# Reading a Binding Surface: A Minibinder on a DUF4258 Domain Protein

## The surface the binder covers

The surface in question is a patch of strands, flanked by a short helical stretch and several loops, on a DUF4258 domain-containing protein from Thalassobaculum sp. Part of it is greasy, and much of the rest is charged. No binding measurements stand behind this document: structures and outcomes alike are computed.

Target sequence: MIHMWLMGNVTPFRRPINWANLRTDEAEAVIRGRVKPETTGNVIFVPHAWERVSEREITREDVFEILRTGRCHDQPARNERGHWQVIVAKRLAGQRLAGAVTVVYENEDKLVIRTVEWIDPR

Starting binder, a 66-residue minibinder: QPYSPNDTPEQLRARLKIGLRRFRELKKKLGGKSKYEVAQEFMRQYGEYVDAEDFFDFLDEEERKQ

Computed backbone of the complex, before any changes:
């Protein structure tokens, strides 16, 4: 059988990301790999996201924690500009679920935060 | 002037070109900072005048030409 040597002998840590149809586990892995405790410079907040952080009492540091350890709250989808977008969410201290609307770029390690929200528990 | 859905394609393109000039100026001023740290400062100063995703796509294209 001809499996591509990458696919036929797949080691899980080296499986290519399927950017044609990004799954939640892939988005989580990509985001975690780009946000490290020592460096957060690649996480870009647009002006609206800064305003929402102030209004929600969610700090920038909380957002980094969401990105590092949170889970996708929705299915990744292409947004109106063709970029992968997903909400990453985590329950913060005080037990409320916070989410960051995150654009995940394919060809760079940057993340763009479009907004931050408290997500109502259901 | 914040950008608007009513901007023409030419107006939007002009904003991207101005943004690129500002980004390069910031990169010089902030020598030693990473590309993404410069991008954060760019968004802080100019983020209301360009769409972030459009600008970063434009920047990536322009950098490939160099």
């Amino acid at each position: 059988m001809i499996h591509m040597w990458l696919m036929g002998n797949v080691t899980p840590f080296r499986r290519p990301i399927n950017w044609a149809n990004l799954r939640t586990d892939e988005a989580e892995a990509v985001i975690r790999g780009r946000v490290k405790p020592e460096t957060t410079g690649n996480v870009i907040f647009v002006p609206h996201a800064w305003e929402r952080v102030s209004e929600r009492e969610i700090t920038r540091e909380d957002v980094f924690e969401i990105l590092r350890t949170g889970r996708c709250h929705d299915q990744p989808a292409r947004n109106e500009r063709g970029h992968w977008q997903v909400i990453v969410a985590k329950r913060l201290a005080g037990q409320r679920l916070a989410g960051a609307v995150t654009v995940v770029y394919e060809n760079e390690d940057k993340l763009v935060i479009r907004t931050v929200e408290w997500i109502d528990p259901r | 002037q914040p950008y608007s859905p009513n901007d023409t394609p030419e107006q939007l393109r002009a904003r991207l070109k101005i943004g690129l000039r500002r980004f390069r100026e910031l990169k010089k001023k902030l020598g030693g900072k990473s590309k993404y740290e410069v991008a954060q400062e760019f968004m802080r100063q100019y983020g209301e005048y360009v769409d972030a995703e459009d600008f970063f796509d434009f920047l990536d294209e322009e950098e490939r030409k160099q």

The target's Ile44 and Val112 offer hydrophobic strand surface, with Pro47 and Trp50 on a nearby helix. Arg81 and Arg114 bring positive charge, beside Asn79 and His83. Glu108, Asp109 and Lys110 form a charged loop. The starting binder answers with two helices and the loop between them. On helix 2, Tyr36, Gln40 and Met43 face the area from Asn42 and Ile44 to Lys110. In the loop, Asp51 pairs with Arg81. On helix 3, Glu53 reaches Asn79, His83 and Arg114, while Phe56 rests against Ile44.

Each candidate below alters the baseline, the best design so far.

## Ile44, the charged loop and Arg81

If Phe56Leu + Asp60Asn were made on the binder's helix 3, would you call the result a stronger or weaker binder?

Result: Stronger, by prediction, and both changes join the baseline. Phe56 touches the target's Ile44, Lys110 and Val112; Leu56 keeps only Ile44. Asp60 sits near the target's Glu108, negative beside negative, whereas Asn60 lies against Glu108 and hydrogen-bonds to Lys110. Relief of that repulsion may help, but the two changes are not separated.

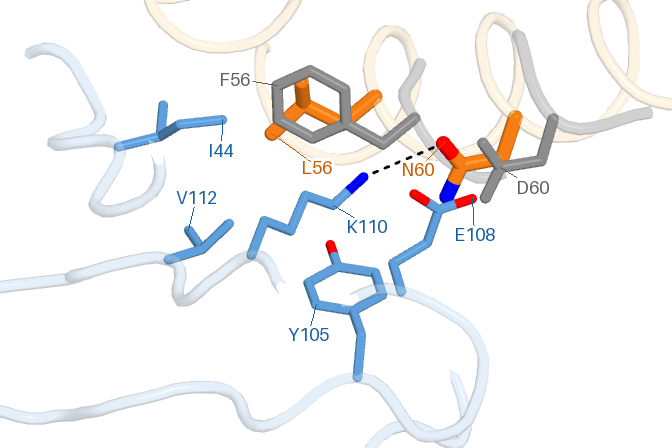
Phe56Leu + Asp60Asn, with the old side chains in gray, the new ones in orange and the target's Ile44, Tyr105, Glu108, Lys110 and Val112 in blue. In every panel, a dashed line is a polar contact in that particular model; a bond that most other predictions lack is treated as absent in the text.

Would the Gln40Val + Leu56Gln variant, altering helices 2 and 3, outcompete the baseline for the target?

Result: No, it is predicted to lose by a wide margin. In the baseline, Gln40 hydrogen-bonds to the backbone of the target's Phe45 and touches Ile44, which Leu56 also covers. The variant has no reliable modelled placement, so its new contacts can't be read. Putting a polar side chain against Ile44 is one plausible cost.

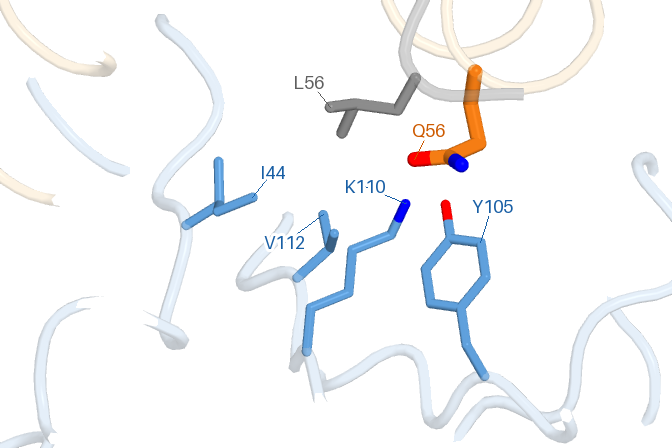
Leu56Gln laid onto the earlier design's pose, near the target's Ile44, Tyr105, Lys110 and Val112.

I was wondering whether you might tell me if Tyr36Ile + Asp51Asn, on helix 2 and in the loop, makes this a weaker binder of the target.

Result: Yes, a much weaker one, by prediction. Tyr36 hydrogen-bonds to the target's Glu108 and Asp109 and also meets Asn42, Ile44 and Lys110; Ile36 keeps only Asn42. Asn51 still hydrogen-bonds to Arg81, but the salt bridge is gone. Both changes give up polar or charged pairing, a likely reason for the drop.

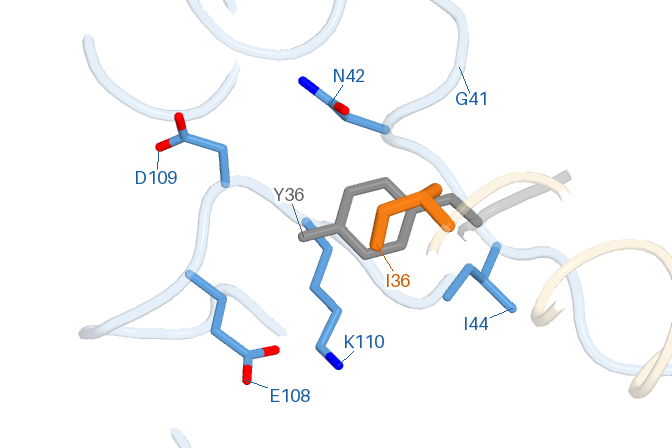
Tyr36Ile, with the target's Gly41, Asn42, Ile44, Glu108, Asp109 and Lys110.

Is it correct to say that the Asp51Leu + Leu56Val variant outperforms the baseline in binding the target?

Result: Incorrect; it is expected to underperform badly. Asp51 forms a salt bridge with the target's Arg81, and Leu56 covers Ile44. The model finds no dependable arrangement for the variant. Leucine cannot pair with Arg81's charge, which may matter, though the smaller Val56 could contribute too.

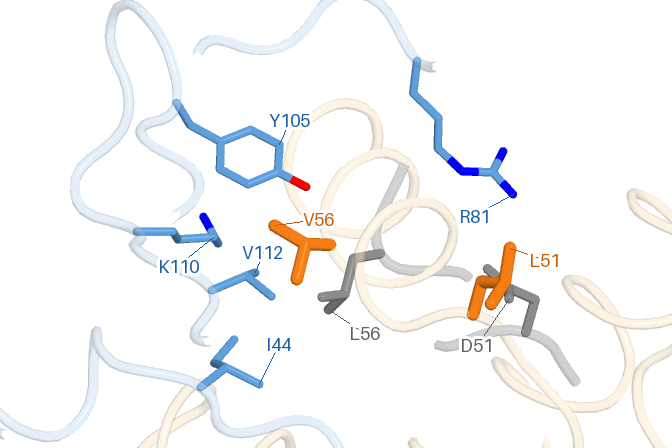
Leu56Val and Asp51Leu, with the target's Ile44, Arg81, Tyr105, Lys110 and Val112.

Would you be able to tell me whether Glu37Tyr + Asp51Tyr damages the interface between this binder and the target?

Result: Yes, binding is predicted to suffer greatly. Glu37, on helix 2, only grazes the target's Gly41, while Asp51 holds Arg81. Again the modelled pose is too uncertain to interpret. Tyrosine at 51 brings bulk but no negative charge, so the lost salt bridge is a reasonable suspect.

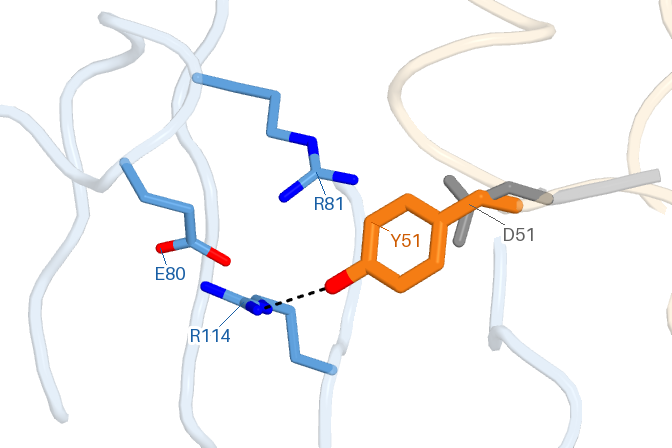
Asp51Tyr, with the target's Glu80, Arg81 and Arg114.

If Glu37Gln + Leu56Gln were made, would the result be a stronger or weaker binder?

Result: Weaker, and by a large predicted margin. Glu37 has little contact to lose, whereas Leu56 lies on the target's Ile44. No trustworthy pose emerges. This is the second poor pairing containing Leu56Gln, which fits the idea that an amide suits this greasy contact badly, without proving it.

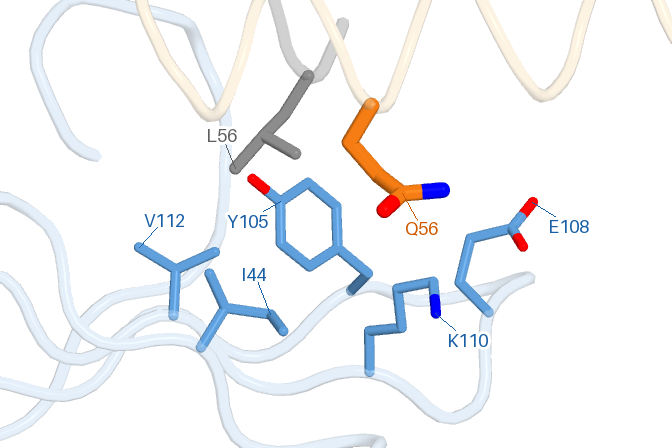
Leu56Gln, with the target's Ile44, Tyr105, Glu108, Lys110 and Val112.

## Arg81, the Asn42 edge and Arg114

Would the Asp51Glu variant, a single change in the loop, outcompete the baseline for the target?

Result: No, the prediction has it losing heavily. Glu51 still lies against the target's Arg81 but no longer forms the salt bridge. Elsewhere, the binder's Lys35 loses its salt bridge with Glu108. The charge is unchanged, so the added length may be upsetting the fit here.

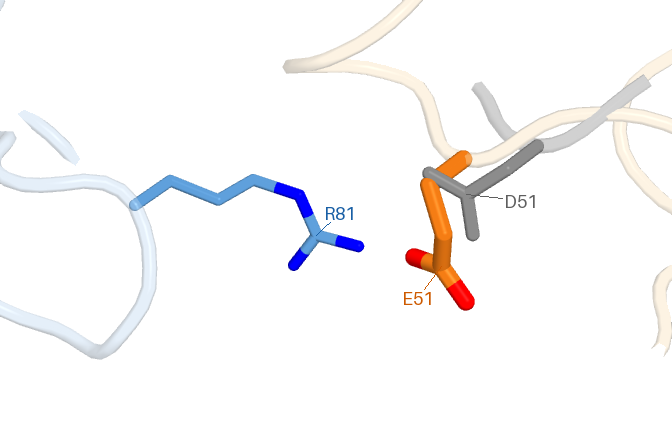
Asp51Glu, with the target's Arg81.

Could you tell me whether Tyr36Asn, on helix 2, makes this a weaker binder of the target?

Result: Not weaker; stronger, by prediction, and Asn36 joins the baseline. Tyr36 contacts the target's Asn42, Ile44 and Lys110 and hydrogen-bonds to Glu108 and Asp109. Asn36 hydrogen-bonds to Asn42 and Asp109 and still touches Lys110. A compact polar side chain seems to suit this polar edge, even though Lys35 loses its salt bridge with Glu108.

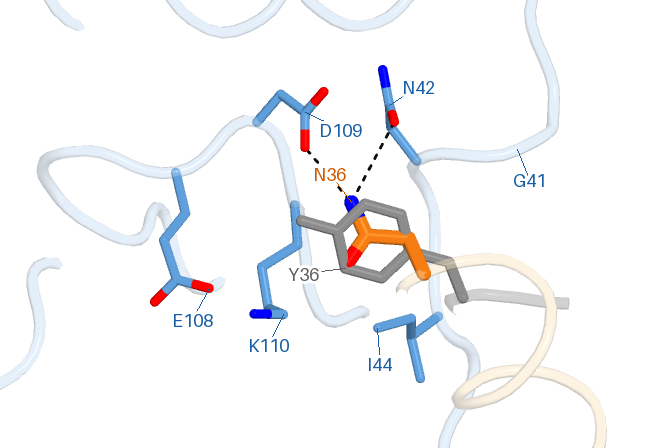
Tyr36Asn, with the target's Gly41, Asn42, Ile44, Glu108, Asp109 and Lys110.

Is it correct to say that Glu37Ile + Glu53Lys, on helices 2 and 3, outperforms the baseline in binding the target?

Result: Incorrect; it is predicted to fall far short. Glu53 hydrogen-bonds to the target's Asn79 and His83 and forms a salt bridge with Arg114. Lys53 keeps only nonpolar-type contact, with His83, Val103 and Tyr105. Ile37 loses its touch on Gly41. A positive charge placed near Arg81 and Arg114 is a likely handicap.

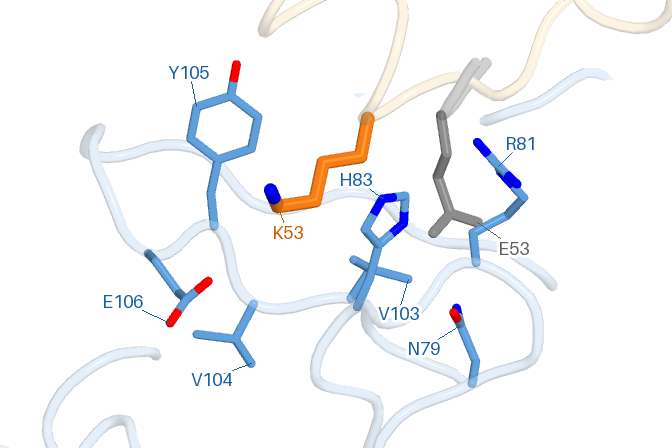
Glu53Lys, with the target's Asn79, Arg81, His83, Val103, Val104, Tyr105 and Glu106.

## From Ile44 to Trp50

Would you be able to say whether Gln40Asn + Asp51Glu damages the interface between this binder and the target?

Result: No, it likely benefits binding, according to the prediction, and both changes join the baseline. Gln40 merely lies on the target's Ile44. Asn40 also reaches Trp50, with hydrogen bonds from both its side chain and its backbone, and its side chain bonds to the backbone of Phe45. Glu51 keeps the Arg81 salt bridge this time. The shorter amide may fit better here, but Gln40Asn is not tested alone.

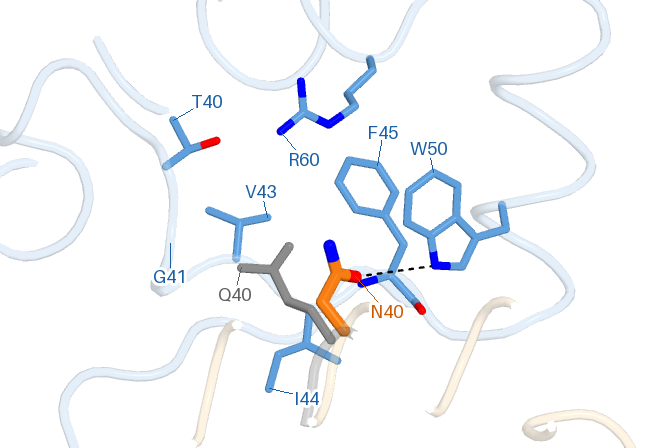
Gln40Asn, with the target's Thr40, Gly41, Val43, Ile44, Phe45, Trp50 and Arg60.

If Ala39Met + Asp57Tyr were made, on helices 2 and 3, would you expect a stronger or weaker binder?

Result: Weaker, with a large predicted loss. Met39 stays against the target's Ile44, as Ala39 does. Asp57 hydrogen-bonds to His83 and Tyr105, but Tyr57 keeps no lasting contact. Replacing a small acid with a bulky ring plausibly costs those bonds.

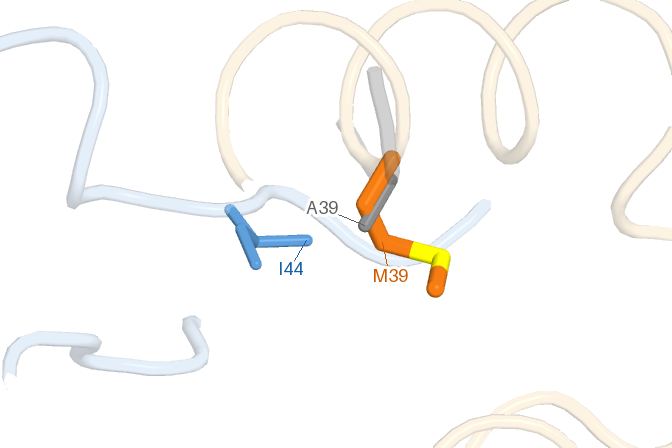
Ala39Met, with the target's Ile44.

Would the Gly47Ile + Glu53Asp variant outcompete the baseline for the target?

Result: No, it is expected to lose decisively. Gly47, late in helix 2, brushes the target's Pro47; Ile47 does not hold on to it. Asp53 keeps the Arg114 salt bridge but drops the hydrogen bonds to Asn79 and His83 and comes near Glu80. The acid's shorter reach may explain part of this.

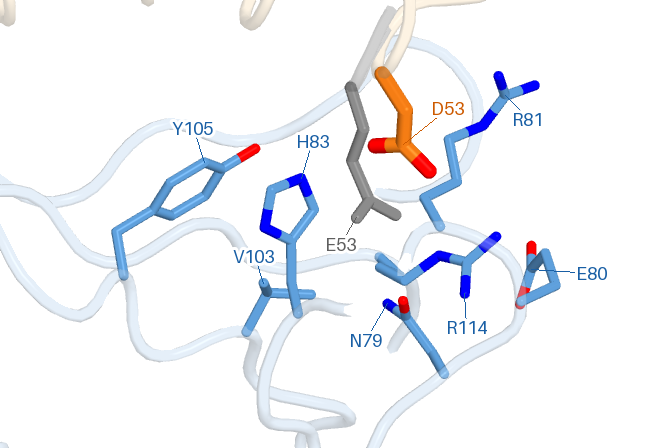
Glu53Asp, with the target's Asn79, Glu80, Arg81, His83, Val103, Tyr105 and Arg114.

Might Arg44Phe + Glu51Trp, on helix 2 and in the loop, make this a weaker binder of the target?

Result: Yes, a far weaker one, by prediction. Phe44 covers the target's Trp50 much as Arg44 does. Trp51, however, has no stable target contact, and the salt bridge with Arg81 disappears. The missing negative charge is the clearer suspect, though Phe44 is not cleared.

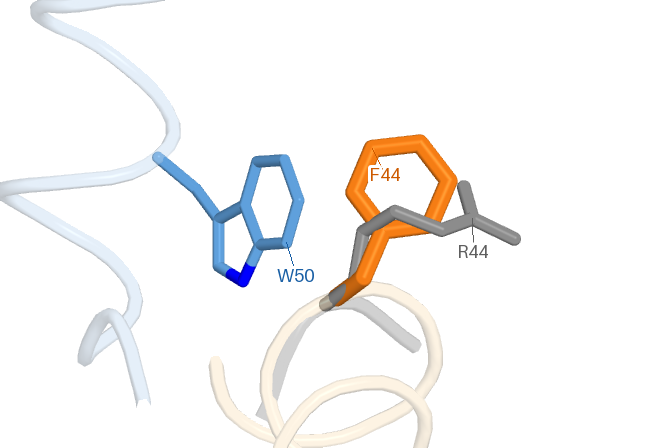
Arg44Phe, with the target's Trp50.

Is it correct to say that Met43Phe + Glu48Tyr, both on helix 2, outperforms the baseline in binding the target?

Result: Incorrect; it is predicted to underperform. Met43 makes only light contact around the target's Ile44 to Trp50, while Phe43 settles more firmly against Ile44, Phe45, Val46 and Pro47. Tyr48 loses Glu48's faint touch on Pro47. These contacts don't explain the decline.

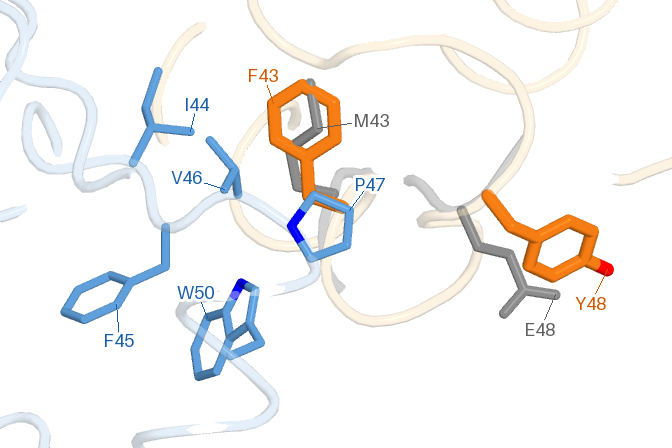
Met43Phe + Glu48Tyr, with the target's Ile44, Phe45, Val46, Pro47 and Trp50.

## His83, Trp50 and Arg81 revisited

Would you be able to tell me whether Ser34Asn + Asp57Asn damages the interface between this binder and the target?

Result: Yes, binding likely suffers, by prediction. Position 34, in a loop, skims the target's Gly41 before and after. Asp57 hydrogen-bonds to His83 and Tyr105; Asn57 only skims them and Arg81. Asparagine is similar in size but uncharged, so loss of the acid may be what matters.

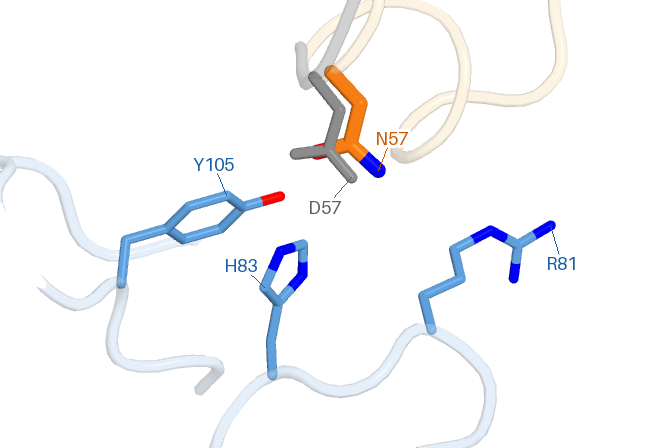
Asp57Asn, with the target's Arg81, His83 and Tyr105.

If Gly47Val + Asp57Trp were made, would you call the result a stronger or weaker binder?

Result: Weaker, and the predicted drop is large. Val47 loses Gly47's slight contact with the target's Pro47. Trp57 finds no steady partner where Asp57 hydrogen-bonds to His83 and Tyr105. As with tyrosine, a large ring appears a poor substitute for the small acid.

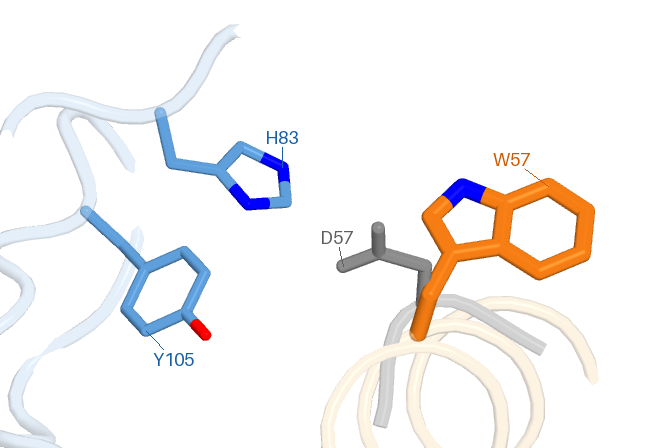
Asp57Trp, with the target's His83 and Tyr105.

Would the Asn40Ile + Arg44Leu variant, with both changes on helix 2, outcompete the baseline for the target?

Result: No, it is predicted to lose by a wide margin. Asn40 hydrogen-bonds to the target's Trp50 and the backbone of Phe45, and Arg44 lies against Trp50. The variant's pose is unresolved. Isoleucine's side chain cannot hydrogen-bond, a probable part of the loss.

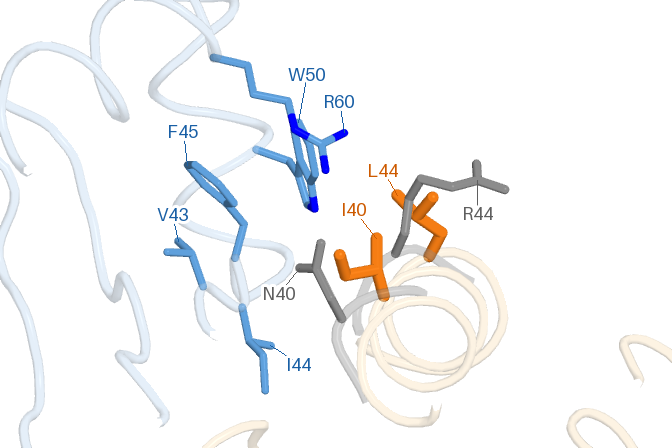
Asn40Ile + Arg44Leu, with the target's Val43, Ile44, Phe45, Trp50 and Arg60.

Can you tell me if Glu51Asp + Ala52Gly, at the loop and the start of helix 3, makes this a weaker binder of the target?

Result: Yes, a weaker binder, by prediction. Asp51 keeps the salt bridge with the target's Arg81 but not the broader contact. Ala52 touches Val46, whereas Gly52 just skims Pro47. Both new side chains are smaller, and the reduced coverage may contribute.

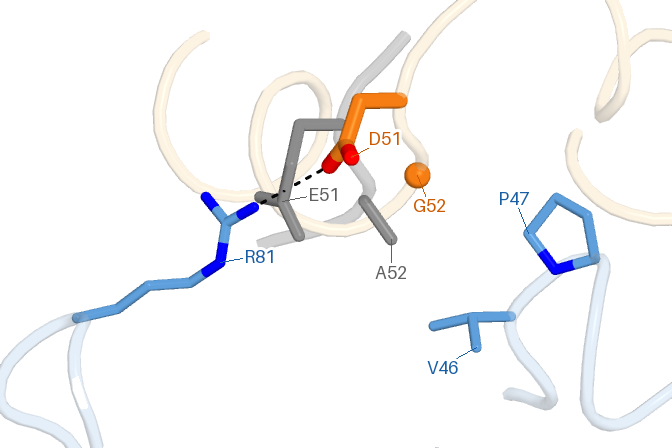
Glu51Asp + Ala52Gly, with the target's Val46, Pro47 and Arg81.

The overall best is therefore the baseline carrying Tyr36Asn, Gln40Asn, Asp51Glu, Phe56Leu and Asp60Asn. It is predicted to be far better than the starting binder.

Final binder: QPYSPNDTPEQLRARLKIGLRRFRELKKKLGGKSKNEVANEFMRQYGEYVEAEDFLDFLNEEERKQ

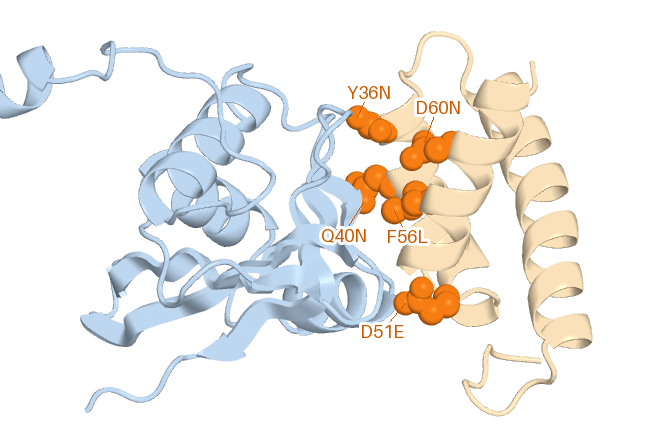
The whole final complex, with the target in pale blue, the binder in pale orange and the side chains that differ from the start as orange spheres.

## What this target wants from a binder

The predictions favor a binder that matches charge and polarity closely and saves its greasy contact for Ile44.

Opposite the target's Arg81, binder position 51 wants an acid. Asn, Leu, Tyr and Trp all do far worse there, though always with a partner change. Which acid is best seems to depend on context: Glu fails alone in an earlier baseline, yet belongs to the final design. Position 53 favors Glu, which spans Asn79, His83 and Arg114; the pairs containing Lys or Asp fare far worse. Position 57 favors Asp facing His83 and Tyr105, with Asn, Tyr and Trp all appearing in weaker pairs.

Small amides suit helix 2. Asn36 is the clearest case, since it improves on Tyr by itself beside Asn42 and Asp109. Asn40 serves Phe45's backbone and Trp50, while Val and Ile at that position appear only in failing pairs. Arg44 is best kept against Trp50, although neither Phe nor Leu is tested alone.

On helix 3, Leu56 suits Ile44; Gln and Val come only in poor pairs. Near Glu108, a neutral Asn60 looks preferable to an acid, but it arrived together with Leu56.

What to avoid, then, is positive charge near Arg81 and Arg114, bulky rings at 51 and 57, and greasy side chains where hydrogen bonds are needed. Added contact alone is no guarantee, as Phe43 shows in its pairing with Tyr48.